The starting design is an 83-residue minibinder that rests mainly its second helix against the target, a 4Fe-4S ferredoxin-type domain-containing protein. Every structure and binding outcome described here is computed rather than measured.

Target sequence: MANIIHYRNKCIGCGICYEMMPENWRMSKKDGKATLLKSVLKKDTSILPIHPAMIPEAQKVAKACPVKIIRVNEF

Starting design: SSSPELKAAIKTMKAQLKEVKVQLKDDKRLLRDVRRGKSDVRSPSEQAAAVEDLKRMIRAHKVAIRRMERKYRAAVAEEARNN

A model of the two together, with the target as the first chain:
Amino acid sequence: MANIIHYRNKCIGCGICYEMMPENWRMSKKDGKATLLKSVLKKDTSILPIHPAMIPEAQKVAKACPVKIIRVNEF
Amino acid sequence: SSSPELKAAIKTMKAQLKEVKVQLKDDKRLLRDVRRGKSDVRSPSEQAAAVEDLKRMIRAHKVAIRRMERKYRAAVAEEARNN
């Protein structure tokens, strides 16, 4: 199991995450930042549990984020 | 002159653009290598999947660069108006 962790308040709205994983991300029309779909918001952090099969693609997204605000934590 | 915060943001945006442009170049190089068989991908189906993944990553980087350049230009224009 793993979590995608998104520190949305630091997002610059580049959209890499949305373009790479469009089933898990959307670009908000309100503030232009990425939204992690179906996530739970805890303070300024969005958290989404993902199936292990998604880990490789999620890790590619995290590495590609230019502000490094997406993390993949395995547990 | 413009605010120090805006000037710092513009410098940061320029550095972030450079990083994404480097990532785009690296993905294009890797795509070429996979197509030529210079990677450890061995089956035709594995090669096709790797090619499609890299095409998708390249499209993502190109779209991101376009979005980031638009924000960068807007910030530069704002700075110019404040001078």

Along the binder's second helix, Met57 meets target Met20, Ala60 and Val63 lie against target Glu19, and Ala64 sits on target Cys14 and Ile16. Binder Arg67 pairs with target Glu19, while Met68 and Lys71 reach the target loop that carries Ile12 and Cys14. From the first helix, Val20 touches target Pro66. This is the initial working design.

For binding to the target, Ala64→Ser is predicted to be very harmful. The binder's alanine nestles against target Cys14 and Ile16, whereas the mutant has no reliable bound position. A hydroxyl is probably costly to bury on this nonpolar patch.

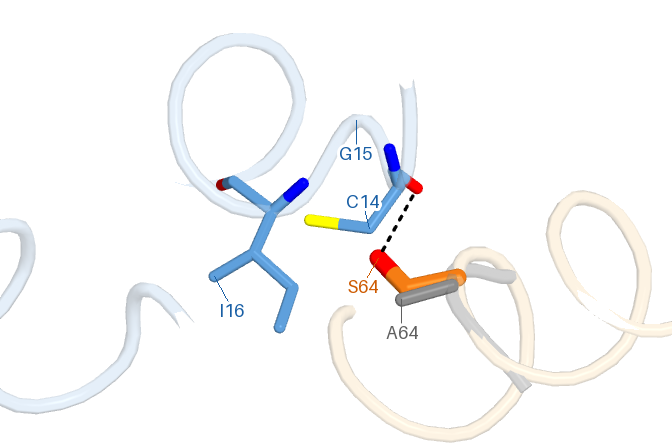
Ala64→Ser, with the old side chain in gray, the new one in orange, and target Cys14, Gly15 and Ile16 in blue. The close-ups each come from a single predicted structure, whose polar contacts are dashed; only those that persist from model to model count as bonds in the text.

The Arg67→Pro mutant is expected to bind much less tightly than the working design. Arginine forms a salt bridge with target Glu19 and a hydrogen bond to the backbone of target Cys14. Proline can supply neither and tends to break helices, which may explain why no convincing complex emerges.

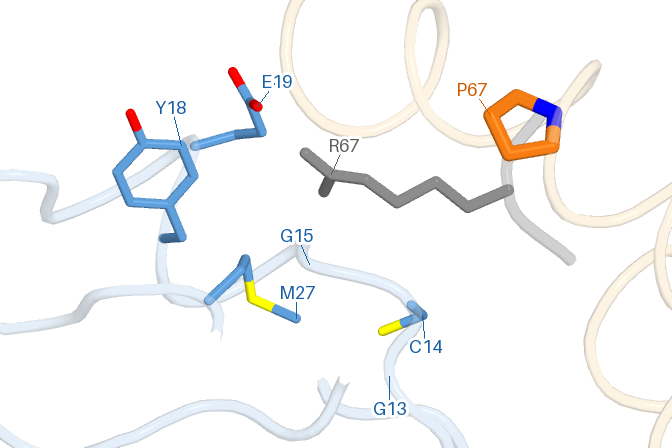
Arg67→Pro laid onto the earlier design's pose, near target Cys14, Gly15, Tyr18 and Glu19.

Asp53→Trp with Arg56→Trp, versus the working design: far weaker in the prediction. Binder Asp53 only grazes target Lys60, and Arg56 brushes target Glu19, Met20 and Pro22. The mutant cannot be placed with confidence. Bulky rings may suit this partly charged edge poorly, but the effects of the swaps cannot be separated.

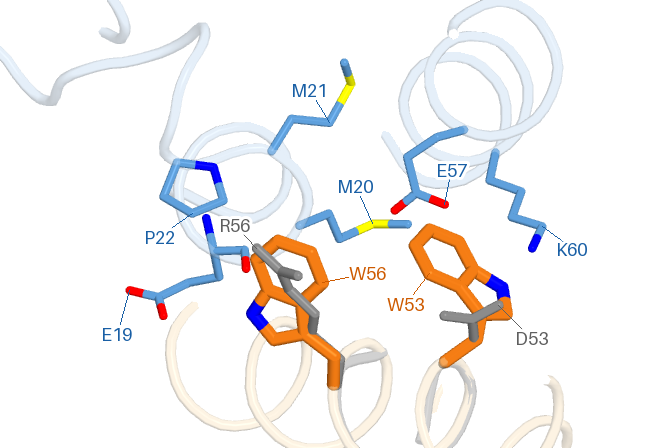
Asp53→Trp and Arg56→Trp laid onto the earlier design's pose, beside target Glu19, Met20, Pro22, Glu57 and Lys60.

For predicted binding, Val63→Arg is essentially inconsequential. Arginine keeps valine's contact with target Glu19 and adds a salt bridge to it. That glutamate already pairs with binder Arg67, so another positive partner may add little. Val63 stays.

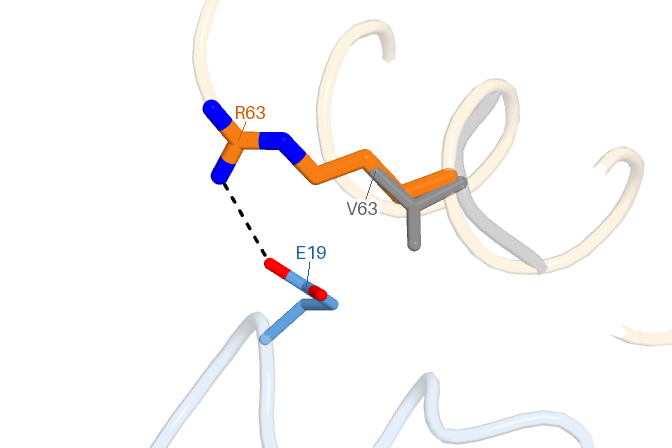
Val63→Arg beside target Glu19.

The Ala64→Leu mutant is predicted to bind far less tightly than the working design. Alanine's fit against target Cys14 and Ile16 gives way to an uncertain pose. Since polar serine and larger, nonpolar leucine both fare badly, the site seems to need a side chain that is both small and nonpolar.

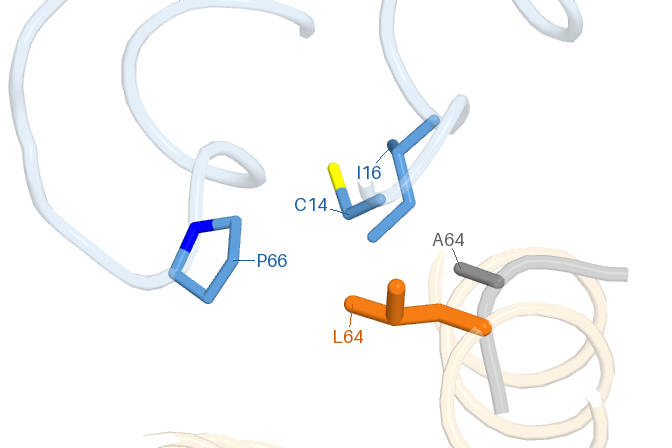
Ala64→Leu with target Cys14, Ile16 and Pro66.

Val22→Ala versus the working design: about equivalent in computed binding. Neither side chain at this first-helix position makes lasting contact with the target, and the swap is not kept.

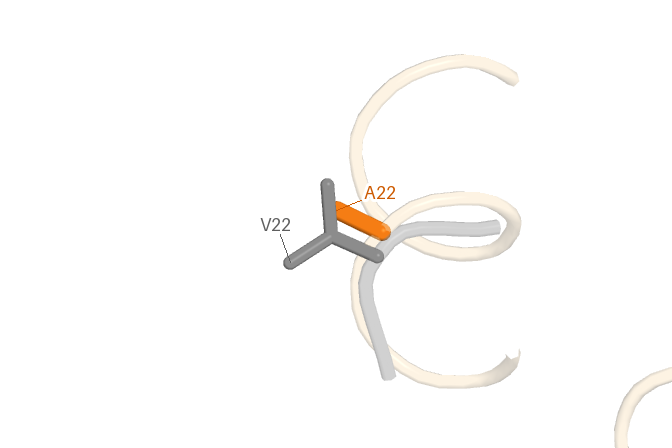
Val22→Ala, with no target residue near enough to be drawn.

For binding to the target, His61→Met is modelled as harmful. The histidine only skims target Ile16 and Ala64, yet the mutant lacks a dependable pose. Such light contacts do not explain the loss.

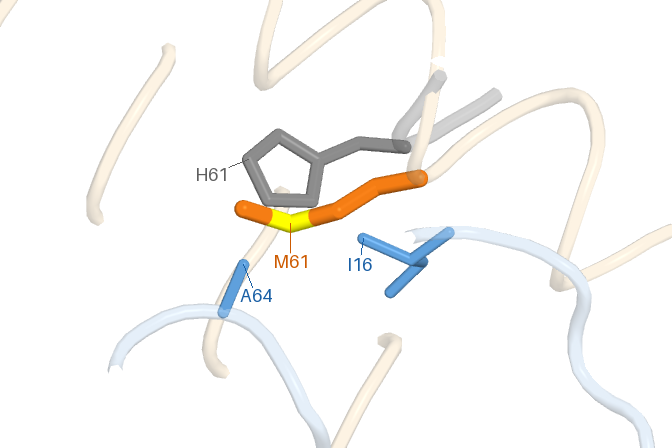
His61→Met near target Ile16 and Ala64.

The Gln16→Arg mutant is expected to hold the target much less tightly than the working design. Glutamine, on the first helix, lies at the fringe of target Ile12 and Val67, and with arginine the docking becomes uncertain. A positive charge may be unwelcome beside these hydrophobic residues.

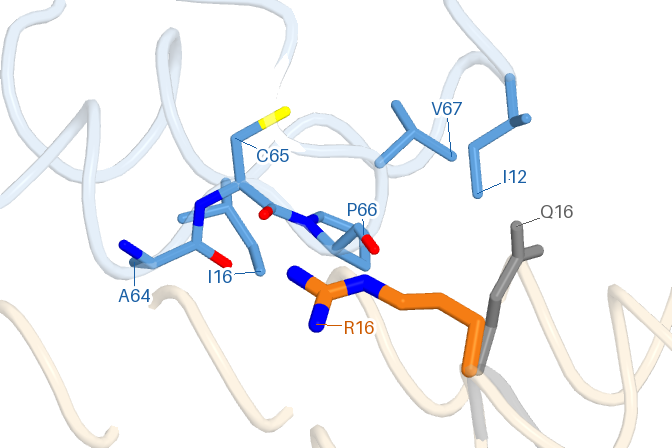
Gln16→Arg laid onto the earlier design's pose, with target Ile12, Ile16, Pro66 and Val67.

Ala60→Val versus the working design: stronger, as predicted by the model. Alanine touches only target Glu19, while valine also reaches Ile16 and Met20, apparently filling spare room along the target helix. Elsewhere, binder Arg56 gains a salt bridge with target Glu57 and Lys71 settles against target Gly13. Binder Arg67 gains contact with target Gly15 but loses its hydrogen bond to target Cys14. Val60 enters the working design.

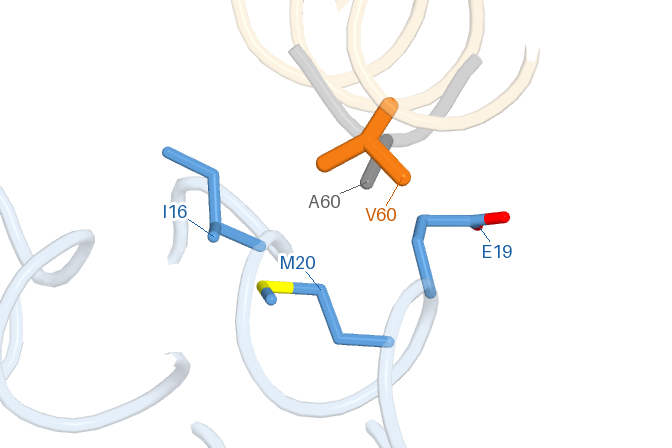
Ala60→Val against target Ile16, Glu19 and Met20.

For predicted binding, Lys71→Ala is harmful. Lysine lies against target Gly13, whereas alanine keeps no regular contact with the target. The long side chain probably matters because it can reach this loop, and Lys71 is retained.

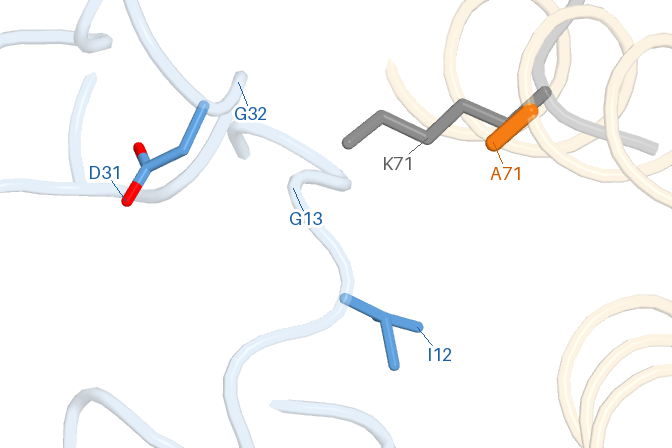
Lys71→Ala near target Ile12, Gly13, Asp31 and Gly32.

The mutant carrying Val20→Ile and Arg56→Ile is predicted to bind far less tightly than the working design. Binder Ile20 touches target Pro66 as valine does, but Ile56 gives up the salt bridge with target Glu57. New contacts from binder Arg67 to the target Cys14 backbone and from Met68 to target Ile12 do not compensate. The missing salt bridge is a plausible cause, although neither swap is tested alone.

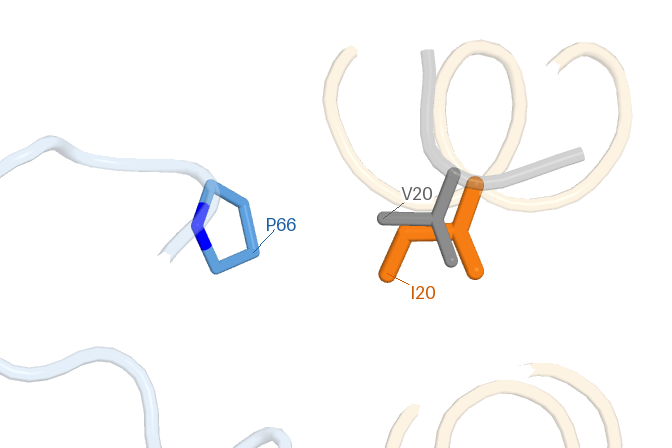
Val20→Ile beside target Pro66.

Gln23→Gly with Arg56→Ala, versus the working design: much weaker in modelled binding. Binder Gln23 has only a glancing contact with target Ala64, while Arg56 pairs with target Glu57. The mutant finds no well-defined pose. Alanine cannot form the salt bridge and glycine may loosen the first helix, so either swap could be responsible.

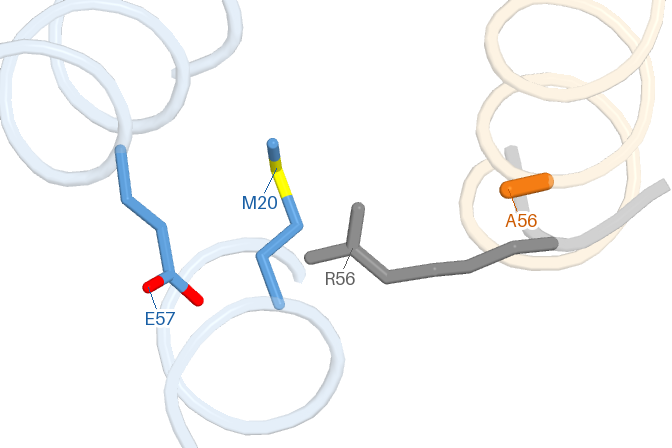
Arg56→Ala near target Met20 and Glu57.

For binding to the target, His61→Tyr is predicted to be beneficial. Histidine hardly reaches target Ile16, whereas tyrosine rests against it. The larger ring probably covers more of this hydrophobic side chain. Tyr61 joins Val60 in the working design.

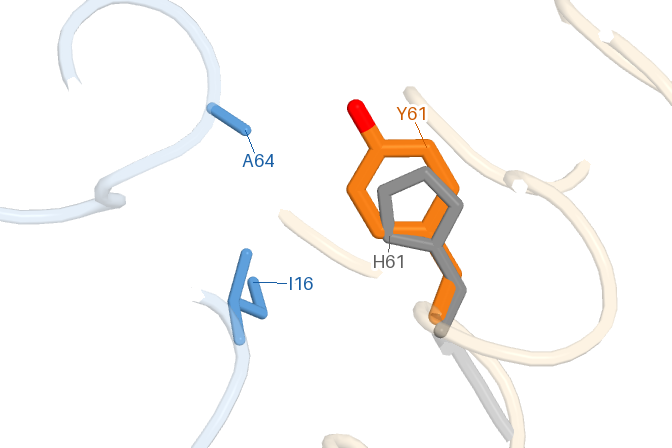
His61→Tyr with target Ile16 and Ala64.

The Val60→Ala mutant is expected to bind much less tightly than the working design. Returning to alanine keeps the contact with target Glu19 but gives up target Ile16 and Met20. This supports the idea that valine's extra methyl groups fill a useful space, even with Tyr61 next door.

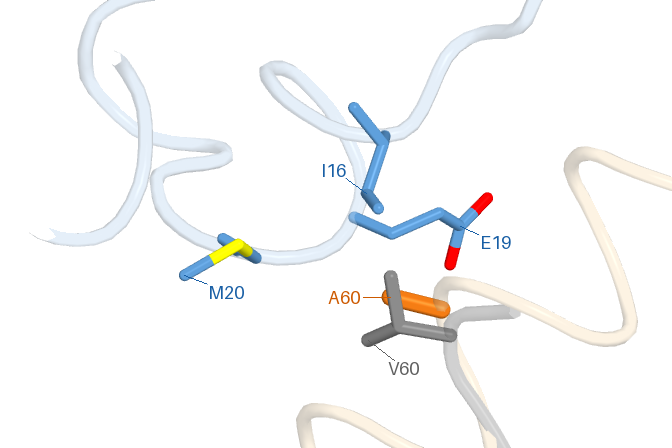
Val60→Ala against target Ile16, Glu19 and Met20.

Val60→Met versus the working design: far weaker by computation. Valine fits among target Ile16, Glu19 and Met20, but the methionine mutant has no trustworthy placement. Alanine appears too small for this space and methionine too long or flexible, so the compact, branched valine stays.

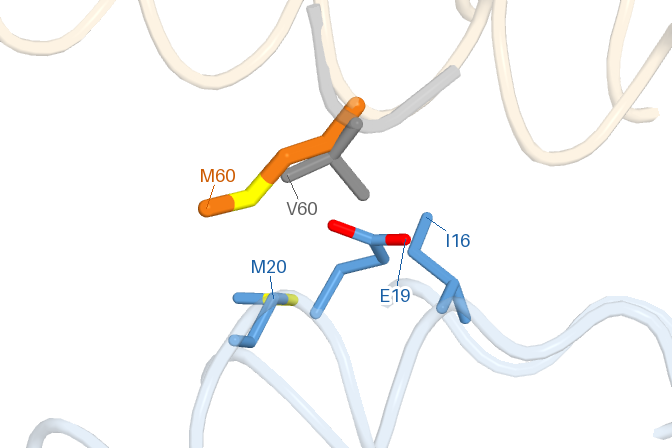
Val60→Met against target Ile16, Glu19 and Met20.

For modelled binding, combining Arg56→Tyr with Met57→Phe is very harmful. Binder Arg56 pairs with target Glu57, though it also sits near the like charge of target Lys60, and Met57 leans on target Met20. With both replaced, the pose is uncertain. Any relief of repulsion may be outweighed by the lost salt bridge, by crowding from rigid rings, or by both.

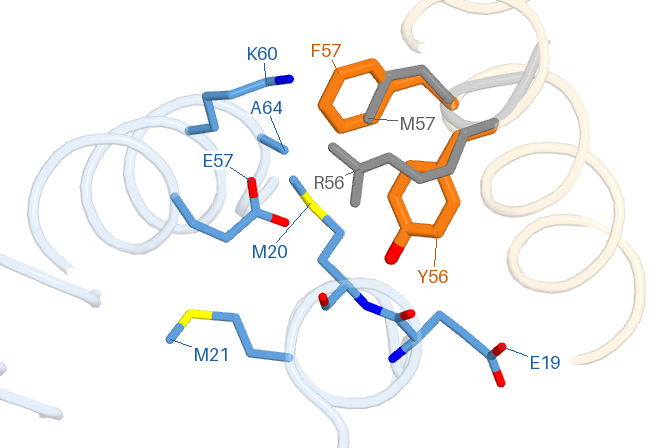
Arg56→Tyr and Met57→Phe laid onto the earlier design's pose, near target Met20, Glu57 and Lys60.

The mutant carrying Gln16→Tyr and Tyr61→Ile is predicted to bind far more tightly than the working design. Binder Gln16 by now lies against target Ile12 and Val67, whereas Tyr16 meets target Ala64. Binder Ile61 only brushes target Ile16, on which Tyr61 rests.

The contacts also change well beyond these sites. Binder Ser1 and Leu6 reach target Ile12, and Ala9 takes up target Pro66 as Val20 leaves it. Binder Val60 loses target Met20, and Arg56 is no longer close to target Lys60. The pattern suggests that the first helix shifts and brings its N-terminal end onto the target, though neither swap can be credited alone. Both are carried forward.

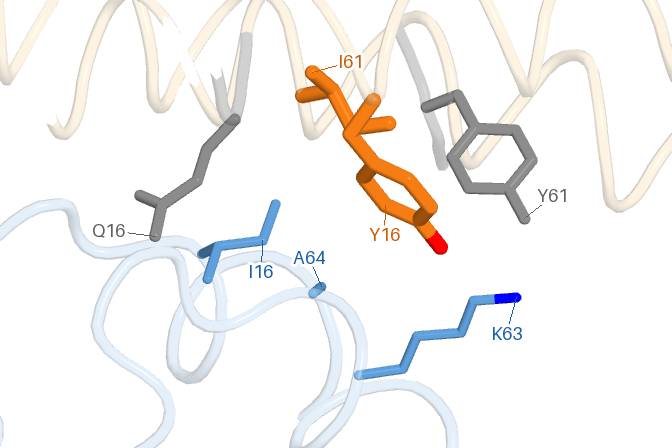
Gln16→Tyr and Tyr61→Ile, with the old binder laid onto the new pose, near target Ile16, Lys63 and Ala64.

Leu6→Ile with Met57→Arg, versus the working design: much weaker in predicted binding. Binder Ile6 does not keep leucine's contact with target Ile12. Arg57 leaves methionine's partner, target Met20, and lies against target Lys60, putting like charges together. Binder Met13 moves from target Ile16 to Cys14, and Val60 also loses target Ile16, although Ile61 gains it. Lost hydrophobic contact and charge repulsion may both contribute, and neither swap is kept.

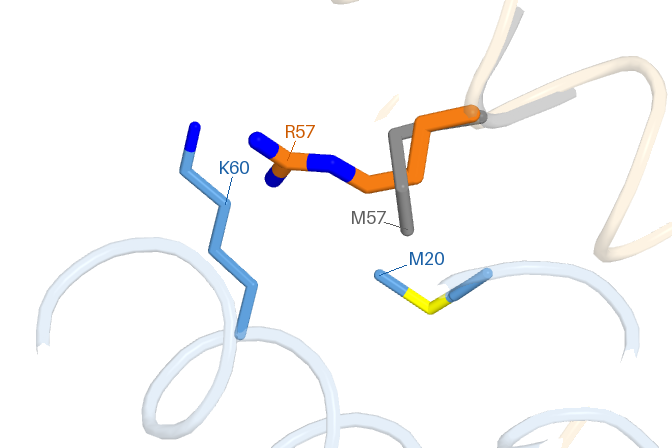
Met57→Arg beside target Met20 and Lys60.

The best design overall differs from the start by Gln16→Tyr, Ala60→Val and His61→Ile. It is predicted to bind far better than the starting design, and its interface is modelled with confidence.

Final design: SSSPELKAAIKTMKAYLKEVKVQLKDDKRLLRDVRRGKSDVRSPSEQAAAVEDLKRMIRVIKVAIRRMERKYRAAVAEEARNN

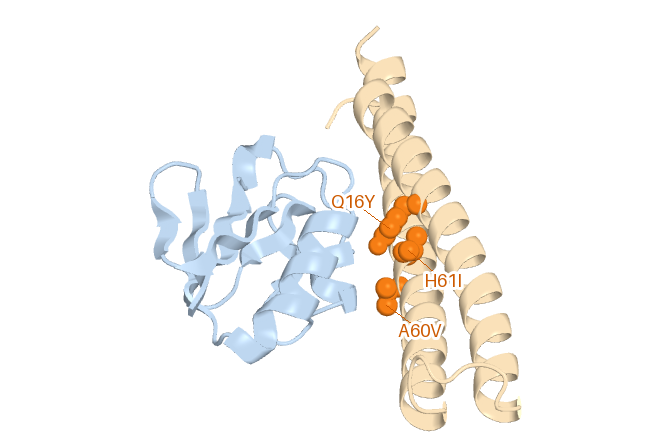
The whole final complex, with the target in pale blue, the binder in pale orange and the side chains that differ from the start as orange spheres.

The predictions favor a binder that covers the target's hydrophobic surface at Ile12, Cys14, Ile16, Met20 and Pro66 with both helices. On the binder's second helix, size appears critical. Position 64 suits a small, nonpolar alanine against target Ile16, and position 60 a compact valine against target Ile16 and Glu19. Binder Met57 and Met68 flank them, covering target Met20 and Cys14 respectively. On the first helix, Leu6 meets target Ile12, while Ala9, Thr12 and Met13 gather around target Pro66. Binder Tyr16, against target Ala64, is favored together with Ile61. With Gln16 in place, tyrosine at 61 does better than histidine.

Long, charged side chains border this core. Binder Arg67 pairs with target Glu19 and hydrogen-bonds to the target Cys14 backbone, and Arg56 does the same with target Glu57 and the Met20 backbone. Binder Lys71 reaches target Gly13, and binder Glu19 pairs with target Lys63.

The predictions disfavor serine or leucine at binder position 64, alanine or methionine at 60, methionine at 61, arginine at 16, proline at 67 and alanine at 71. Every mutant that replaces Arg56 or Met57 also fares badly, though always with a second swap present. An extra salt bridge from position 63 to target Glu19 brings no predicted gain.